# Reading a binder against a bacterial HXTX-domain surface

The target is a phosphoesterase HXTX domain-containing protein from Bacteria, and the binder is a small helical protein.

Target sequence: MENRTHNTAIVIIPPEDVWRPIQAIRQKHDRKLRRWMPHITLIYPFRPQSEFERAAEELAPVCRTIQPFDVELVTFRIFEHGKGYYTVWLAPEPEEPLLDLHAAVWTAVSRQDEFAPVIGRFKPHLSVGQARGTASMVKLVDELQADWTPVRFAVSAVHLIWRGNGRDDAFRIAKSLPLDER

Starting binder sequence: MEEELEELIFELILKFFKKNPGSEIFREDFIEYVLEELKELREEFGFFGISEETVREIVEDVVDDFLDHYGEP

This is the structural model for those sequences.
Amino acid sequence: MENRTHNTAIVIIPPEDVWRPIQAIRQKHDRKLRRWMPHITLIYPFRPQSEFERAAEELAPVCRTIQPFDVELVTFRIFEHGKGYYTVWLAPEPEEPLLDLHAAVWTAVSRQDEFAPVIGRFKPHLSVGQARGTASMVKLVDELQADWTPVRFAVSAVHLIWRGNGRDDAFRIAKSLPLDER
Amino acid sequence: MEEELEELIFELILKFFKKNPGSEIFREDFIEYVLEELKELREEFGFFGISEETVREIVEDVVDDFLDHYGEP
Repeated sequence: MENRTHNTAIVIIPPEDVWRPIQAIRQKHDRKLRRWMPHITLIYPFRPQSEFERAAEELAPVCRTIQPFDVELVTFRIFEHGKGYYTVWLAPEPEEPLLDLHAAVWTAVSRQDEFAPVIGRFKPHLSVGQARGTASMVKLVDELQADWTPVRFAVSAVHLIWRGNGRDDAFRIAKSLPLDER
Repeated sequence: MEEELEELIFELILKFFKKNPGSEIFREDFIEYVLEELKELREEFGFFGISEETVREIVEDVVDDFLDHYGEP
């Protein structure tokens, strides 16, 4: 698929009743607060919004076969980008159902070689911000972890999200695909 | 114009990984790669009416968005 765009994605979104502690961190530390809701990315970039009806038709049968599952956001971790640039993120646990969900979603919509993972392995994560400088990053992670009460929620749907082309446009949900479709 | 530049930058990032699957790359390397690829399109930057400083800001924003979603190489 050569029609990938940076303004769409397939994501997991925590229910709004657990956003408050996450957004409190993101308000202070996440430059992307306005663009992205809290989320765990499954596929990014994805197809143009005009293809979402068809993408939903591809995903819905797969989603119906997958049982909803609980995850807990417990541990802050980092990605290192060199020269003291870091992403700070919450690690959802257990990972295995997320890895299975990602594989199922990927197979349903990204069977082409051009849809192969752009970067290595899928690593489930919920980004909460960016840090600059190793000492500052370590201090921030330690402080966040010390004050954090684990957040638990059910993964019961995946979402196709899109944004407009403006730099300030925020992602919005276009389609939601329930797991275990009763 | 800036929206078109963001799409171009993202396409350059994807082209990099298509040509170099599984490659490890750090933030500065992505930024420099994209800026180097954009040099031959320098006349198009002027065509877009976008300053060199604004181009760099947009490149950093797109690269940072990408890195926040794909993590460590």

Every structure and every outcome below is computed by a structure prediction model, not measured.

## E7D + R27P

The first candidate changes two binder positions. Glu7, on the first helix, hydrogen-bonds to the target's Thr5 and His6 and rests against His6. Arg27, at the start of the second helix, pairs backbone to backbone with the target's His81, while its side chain lies over His81 and Tyr85.

The E7D + R27P variant shows much poorer predicted binding, and the current lead stays as it is. The model no longer settles on a trustworthy placement, so there are no new contacts to read. Proline restricts the backbone and lacks the amide hydrogen of other residues, which may disturb the pairing at His81. Shortening Glu7 could also contribute; the two effects are not separated.

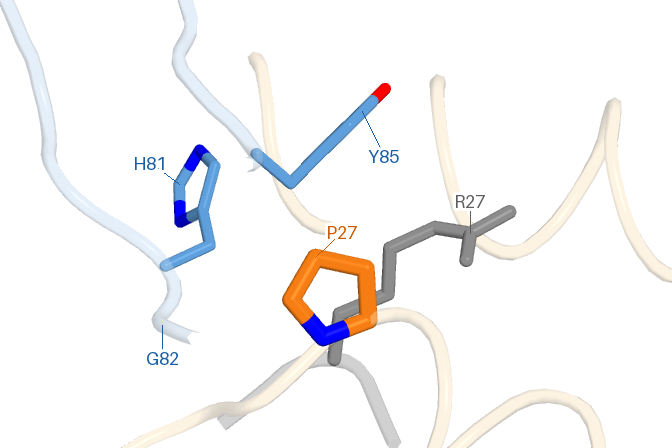
Close-up of R27P, with the old side chain in gray, the new one in orange and the target's His81, Gly82 and Tyr85 in blue. The close-ups each come from a single predicted structure, whose polar contacts are dashed; only those that persist from model to model count as bonds in the text.

## F66L + G71S

Both mutations lie toward the binder's C-terminal end. Phe66, on the third helix, packs against the target's Val118 and Ile119. Gly71, in the tail that follows, only grazes Phe79 and His81.

Engineered into the current lead, F66L + G71S is predicted to preserve binding, with about the same result; the lead is retained. Leu66 loses steady contact with the target, while Ser71 now rests on Phe79. Elsewhere, the binder's Glu6 forms a salt bridge with the target's Arg35, and its Arg27 comes near the like-charged Arg132. The smaller Leu66 probably reaches less of the surface, a loss that the new contacts may offset.

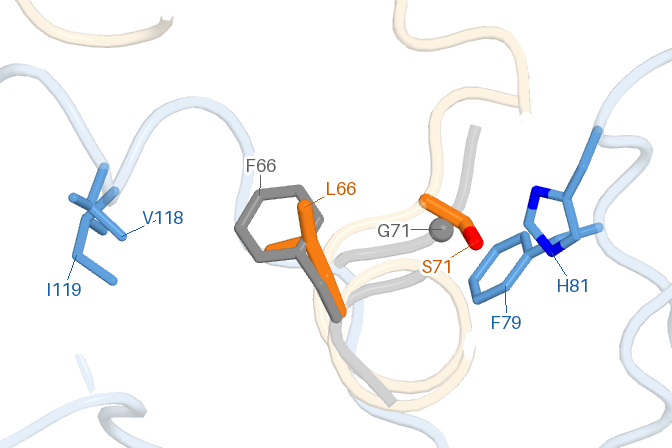
Close-up of F66L and G71S beside the target's Phe79, His81, Val118 and Ile119.

## L67Y + H69L

These mutations sit close together on the third helix. Leu67 packs against the target's His81. His69 fills a pocket formed by Trp36, His39, Thr41 and Tyr44, and hydrogen-bonds to His39.

The consequence of L67Y + H69L is strongly weakened binding, as modelled, and neither mutation is carried forward. No reliable pose emerges, so the fate of each contact is unknown. Leucine cannot replace the hydrogen bond that His69 makes to His39, which is one plausible cost. The bulkier Tyr67 may be another.

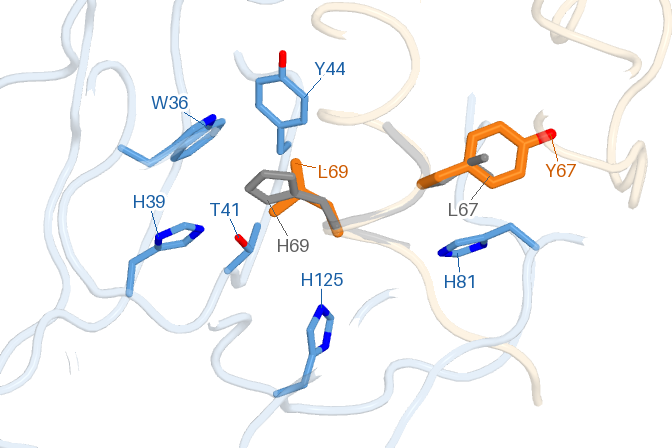
Close-up of L67Y and H69L with the target's Trp36, His39, Thr41, Tyr44, His81 and His125.

## E6L + R27E

Glu6, on the first helix, hydrogen-bonds to the target's His6 and forms a salt bridge with Arg163. Arg27 keeps its backbone pairing with His81 and its packing against His81 and Tyr85. One mutation removes a negative charge, and the other turns a positive charge negative.

With E6L + R27E in place, the binder is predicted to associate far less readily with the target than the current lead does, so the lead stands. Again the model gives no dependable arrangement. Leu6 cannot form a salt bridge with Arg163, which may explain part of the loss, but the contribution of Glu27 cannot be told apart.

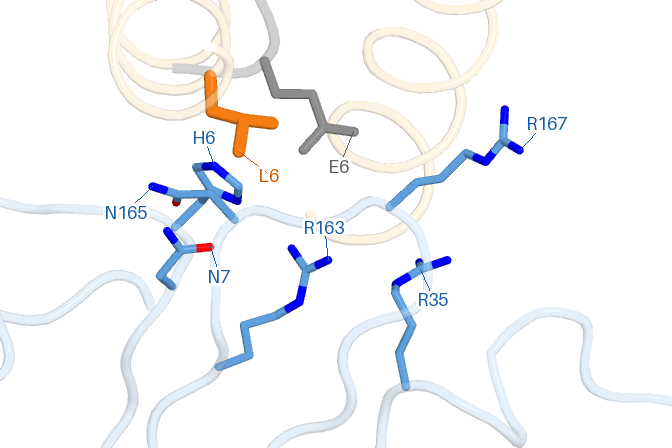
Close-up of E6L near the target's His6, Asn7, Arg35, Arg163, Asn165 and Arg167.

## E6N + E72T

Position 6 is tested again, now with a neutral but polar side chain. In the current lead, Glu6 still contacts His6 and Arg163 of the target. Glu72, in the C-terminal tail, packs against Phe79.

The E6N + E72T mutant should bind the target about as well as the current lead, which remains in place. Asn6 merely brushes His6. Thr72 forms a backbone-to-backbone hydrogen bond with the target's Glu80, and the binder's Pro73 comes to rest on Phe79. These contacts in the tail may compensate for the lost salt bridge, so Glu6 looks replaceable in this particular pairing.

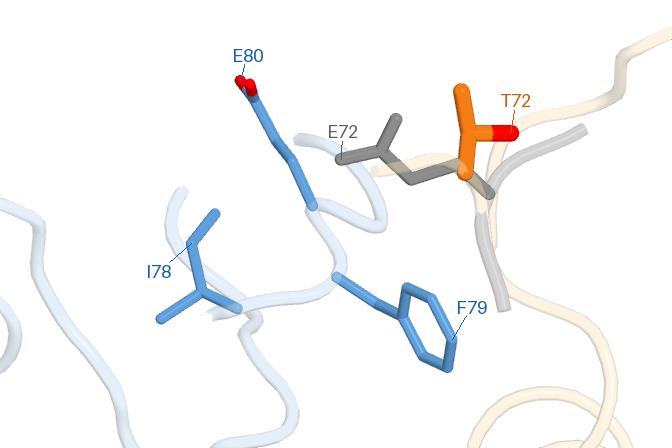
Close-up of E72T alongside the target's Ile78, Phe79 and Glu80.

## E3G + D68I

Glu3, near the start of the first helix, packs against the target's Asn165. Asp68, on the third helix, is far more engaged: its side chain hydrogen-bonds to Thr87 and Gln130, it packs on Thr87, and its backbone hydrogen-bonds to His125 and Ser127.

The E3G + D68I variant shows better predicted binding and becomes the current lead, carrying both mutations forward. Gly3 hardly reaches Asn165. Ile68 gives up the side-chain hydrogen bonds but packs on Lys32 and keeps the backbone bond to His125. A greasy side chain may suit this partly enclosed spot, although the contact changes alone do not explain the gain.

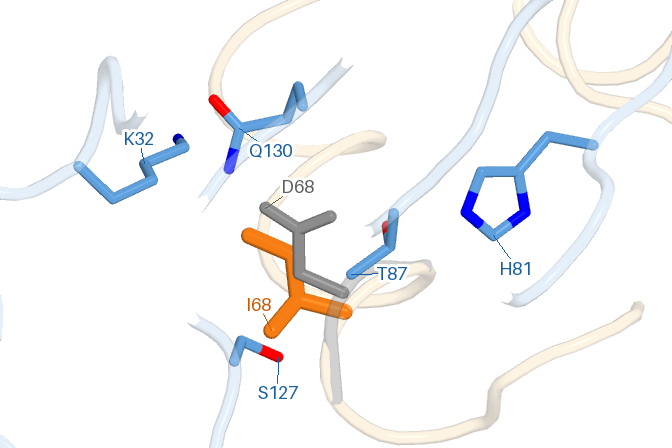
Close-up of D68I with the target's Lys32, His81, Thr87, Ser127 and Gln130.

## R27I + G71S

Arg27 is now replaced by a branched, uncharged residue. Before the change it pairs with His81 through the backbone and packs on His81 and Tyr85. Gly71 again makes only slight contact with Phe79 and His81.

Engineered into the current lead, R27I + G71S is predicted to loosen binding, and both mutations are dropped. Yet Ile27 keeps the listed contacts of Arg27, and Ser71 packs on Phe79. The binder's Asp64 gains contacts with Lys32 and Tyr85, while Glu72 leaves Phe79. The contacts do not account for the result; loss of arginine's positive charge is a possible factor.

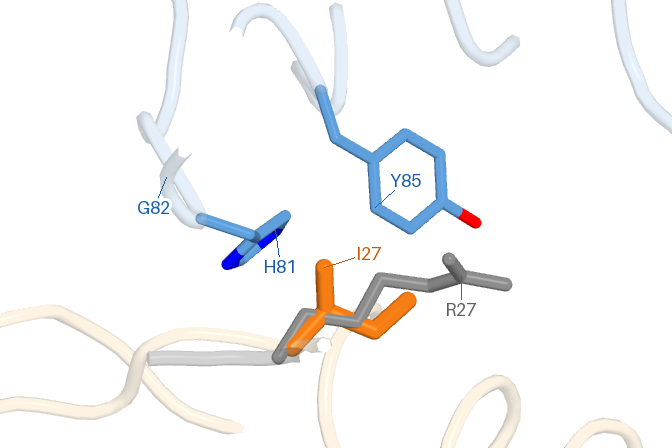
Close-up of R27I facing the target's His81, Gly82 and Tyr85.

## F10L + H69E

Phe10, on the first helix, packs against the target's Arg4, Thr5, His6 and Pro45. His69 sits among Trp36, His39, Thr41 and Tyr44. This candidate trims the first side chain and makes the second acidic.

The consequence of F10L + H69E is strengthened binding in the prediction, and the pair joins the current lead. Leu10 keeps its packing on Thr5, His6 and Pro45. Glu69 still packs on Trp36, His39 and Tyr44, and its side chain now hydrogen-bonds to His39 and Thr41; its backbone also bonds to His125. The binder's Leu14 gains contact with Pro45. The added polar pairing at position 69 is a likely benefit, though F10L is not tested separately.

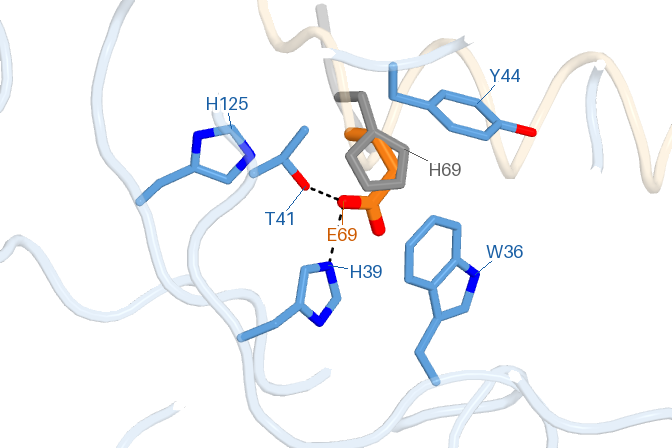
Close-up of H69E among the target's Trp36, His39, Thr41, Tyr44 and His125.

## L14H + E28K

Leu14, on the first helix, packs against the target's Arg4 and Pro45. Glu28, on the second helix, lies against Lys83. The mutations make one position more polar and reverse the charge of the other.

With L14H + E28K, the binder is predicted to associate less readily with the target, and the current lead is kept. His14 turns to Met1 and Phe115, while Lys28 has no steady contact. The binder's Tyr70 gains Pro45, but Phe26 loses its packing on His81. Repulsion between Lys28 and the target's Lys83 is a reasonable explanation for part of the loss.

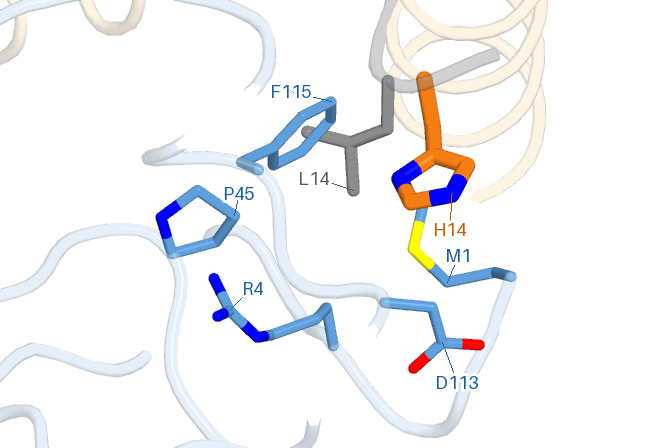
Close-up of L14H with the target's Met1, Arg4, Pro45, Asp113 and Phe115.

## D61N + E69F

Asp61, on the third helix, forms salt bridges with the target's Lys32 and Arg35, and its backbone hydrogen-bonds to Lys32. Glu69 holds the polar and packing contacts around His39 and Thr41 seen in the lead.

The D61N + E69F mutant should bind the target about as well as the current lead, which is left unchanged. Asn61 only skims Lys32 and Arg167. Phe69 packs widely, touching Ala9, Trp36, His39, Thr41, Tyr44, Ile161 and Phe171, and its backbone bonds to Thr41. Meanwhile, the binder's Asp65 loses contacts with Lys32, Trp36 and Tyr44. Broad aromatic packing may balance the lost polar contacts.

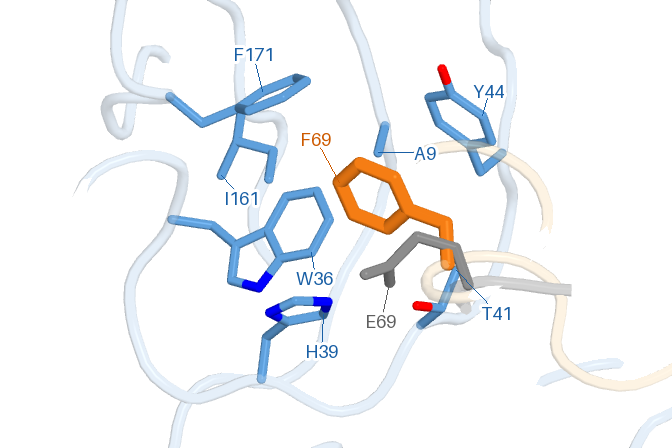
Close-up of E69F with the target's Ala9, Trp36, His39, Thr41, Tyr44, Ile161 and Phe171.

## E7M + E69L

Here two acidic side chains become hydrophobic. Glu7 hydrogen-bonds to the target's Thr5 and His6 and packs on both. Glu69 hydrogen-bonds to His39 and Thr41 while packing on Trp36, His39 and Tyr44.

The E7M + E69L variant shows much poorer predicted binding, so the current lead persists. Met7 retains only packing on Thr5. Leu69 still packs on Trp36, His39, Thr41 and Tyr44, but without the hydrogen bonds. The binder's Asp65 also loses packing on Trp36 and Tyr44. Both new side chains lack the polar groups of glutamate, and Leu69 does not gain the broad contact seen with Phe69; together these may explain the drop.

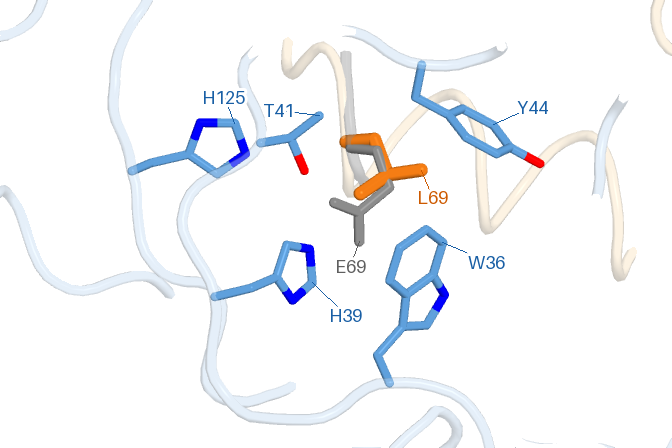
Close-up of E69L with the target's Trp36, His39, Thr41, Tyr44 and His125.

## E6R + D65Q

In the current lead, Glu6 hydrogen-bonds to the target's His6 and packs on it. Asp65, on the third helix, forms salt bridges with Lys32 and Arg35, hydrogen-bonds to Trp36, and packs on Lys32, Trp36 and Tyr44.

Engineered into the current lead, E6R + D65Q is predicted to loosen binding greatly, and neither mutation is retained. The complex has no confidently modelled arrangement. Gln65 cannot supply the negative charge that pairs with Lys32 and Arg35, and Arg6 adds positive charge to a binder facing a strongly basic surface. Either could be costly.

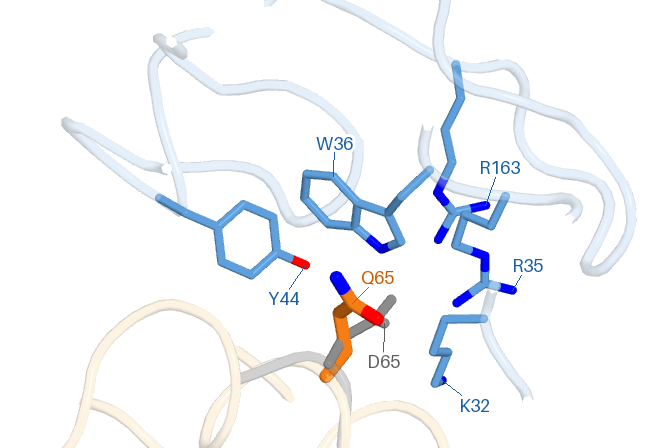
Close-up of D65Q laid onto the earlier design's pose, with the target's Lys32, Arg35, Trp36, Tyr44 and Arg163.

## K18N + I68F

Lys18, toward the end of the first helix, barely meets the target's Glu114. Ile68 packs on Lys32 and Gln130 and keeps its backbone hydrogen bond to His125.

The consequence of K18N + I68F is preserved binding, as predicted, with the current lead unchanged. The binder adopts a different pose. Asn18 packs on Asn3, and its side chain hydrogen-bonds to the backbone of Arg4. Phe68 packs on Phe79, His81, Thr87, Trp89 and His125. The larger aromatic side chain may find enough new surface to make up for the old contacts, but the shift prevents a simple comparison.

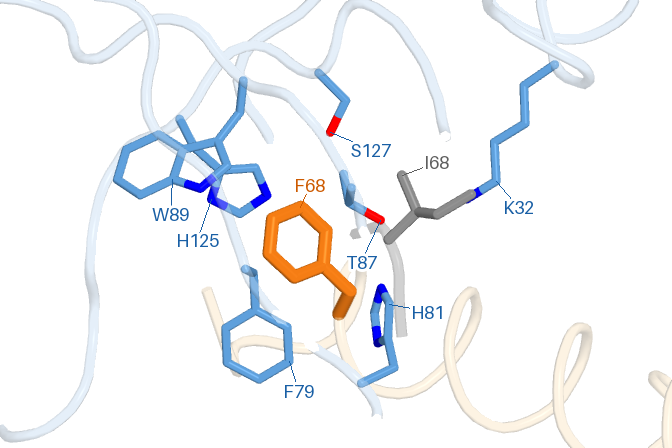
Close-up of I68F with the target's Lys32, Phe79, His81, Thr87, Trp89, His125 and Ser127.

## G22V + E28R

Gly22, in the loop after the first helix, just touches the target's Ile119. Glu28 packs against Lys83, where its negative charge faces a positive one.

With G22V + E28R, the binder is predicted to associate less readily with the target than the current lead does, and the lead holds. Val22 has no steady contact, and Arg28 sits close to the like-charged Lys83. The backbone bond from the binder's Glu69 to His125 also disappears. Charge repulsion at Lys83 is the plainest likely reason, although Val22 may contribute.

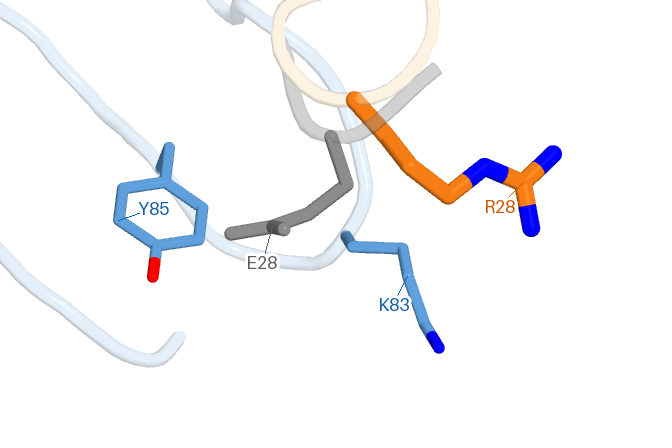
Close-up of E28R near the target's Lys83 and Tyr85.

## P21A + Y70M

Pro21, in the same loop, has no steady contact with the target. Tyr70, near the end of the third helix, packs on Ile119.

The P21A + Y70M mutant should bind the target better than the current lead, and it takes over as the lead with both mutations. Ala21 makes slight contact with Pro117, while Met70 lightly touches Tyr44, Val118 and His125. Other contacts vanish: Glu69's backbone bond to His125, and Glu72's packing on Phe79 and side-chain bond to the backbone of Glu80. The contacts therefore do not explain the improvement.

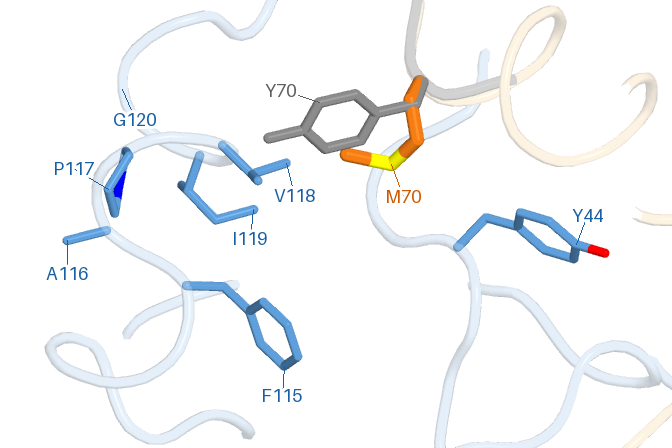
Close-up of Y70M with the target's Tyr44, Phe115, Ala116, Pro117, Val118, Ile119 and Gly120.

## F26W + E44S

Phe26, in the loop before the second helix, packs on the target's His81 and Gly82. Glu44, on the second helix, has no steady contact.

The F26W + E44S variant shows about the same predicted binding, so the current lead is not replaced. Trp26 keeps His81 and Gly82 and adds Glu80; Ser44 remains away from the target. Both aromatic side chains seem able to cover this patch, and the extra contact brings no clear gain.

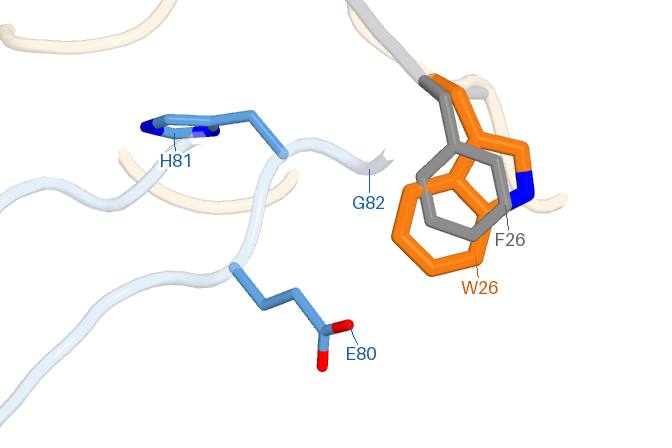
Close-up of F26W against the target's Glu80, His81 and Gly82.

## The overall best design

The best design is the lead established by P21A + Y70M. It also carries E3G, D68I, F10L and H69E, and its predicted binding is far better than that of the starting binder.

Final binder sequence: MEGELEELILELILKFFKKNAGSEIFREDFIEYVLEELKELREEFGFFGISEETVREIVEDVVDDFLIEMGEP

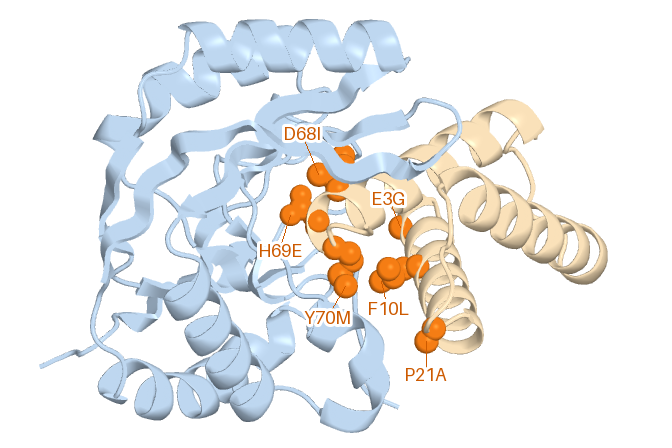
The whole final complex, with the target in pale blue, the binder in pale orange and the side chains that differ from the start shown as orange spheres.

## What this target wants from a binder

The predictions favor acidic side chains facing the target's basic surface. Asp61 and Asp65 meet Lys32 and Arg35, Asp64 meets Arg31, and Glu28 lies by Lys83. Positive charge at position 28 accompanies weaker binding in both tests, each with a partner mutation. Asp65 is worth keeping, though its replacement is tested only alongside E6R. Asp61 is less strict: asparagine is tolerated when Phe69 is also present.

Near the target's Thr5 and His6, Glu7 is a sensible choice, while Glu6 can give way to asparagine in one pairing. Leucine or arginine at position 6 appears only in candidates that fare much worse.

Around Trp36, His39, Thr41 and Tyr44, position 69 favors a side chain that combines packing with hydrogen bonding, as glutamate does. Phenylalanine can also serve through broad contact; leucine is a poor bet, failing in both of its pairings. At position 68, isoleucine is favored and phenylalanine is tolerated with a changed pose.

Leu10 and Leu14 offer hydrophobic packing near Pro45, and an aromatic residue at position 26 covers His81 and Gly82. Arg27 is best retained: proline, glutamate and isoleucine all accompany losses, even when isoleucine keeps the visible contacts. Because mutations arrive in pairs, these remain preferences to test, not isolated rules.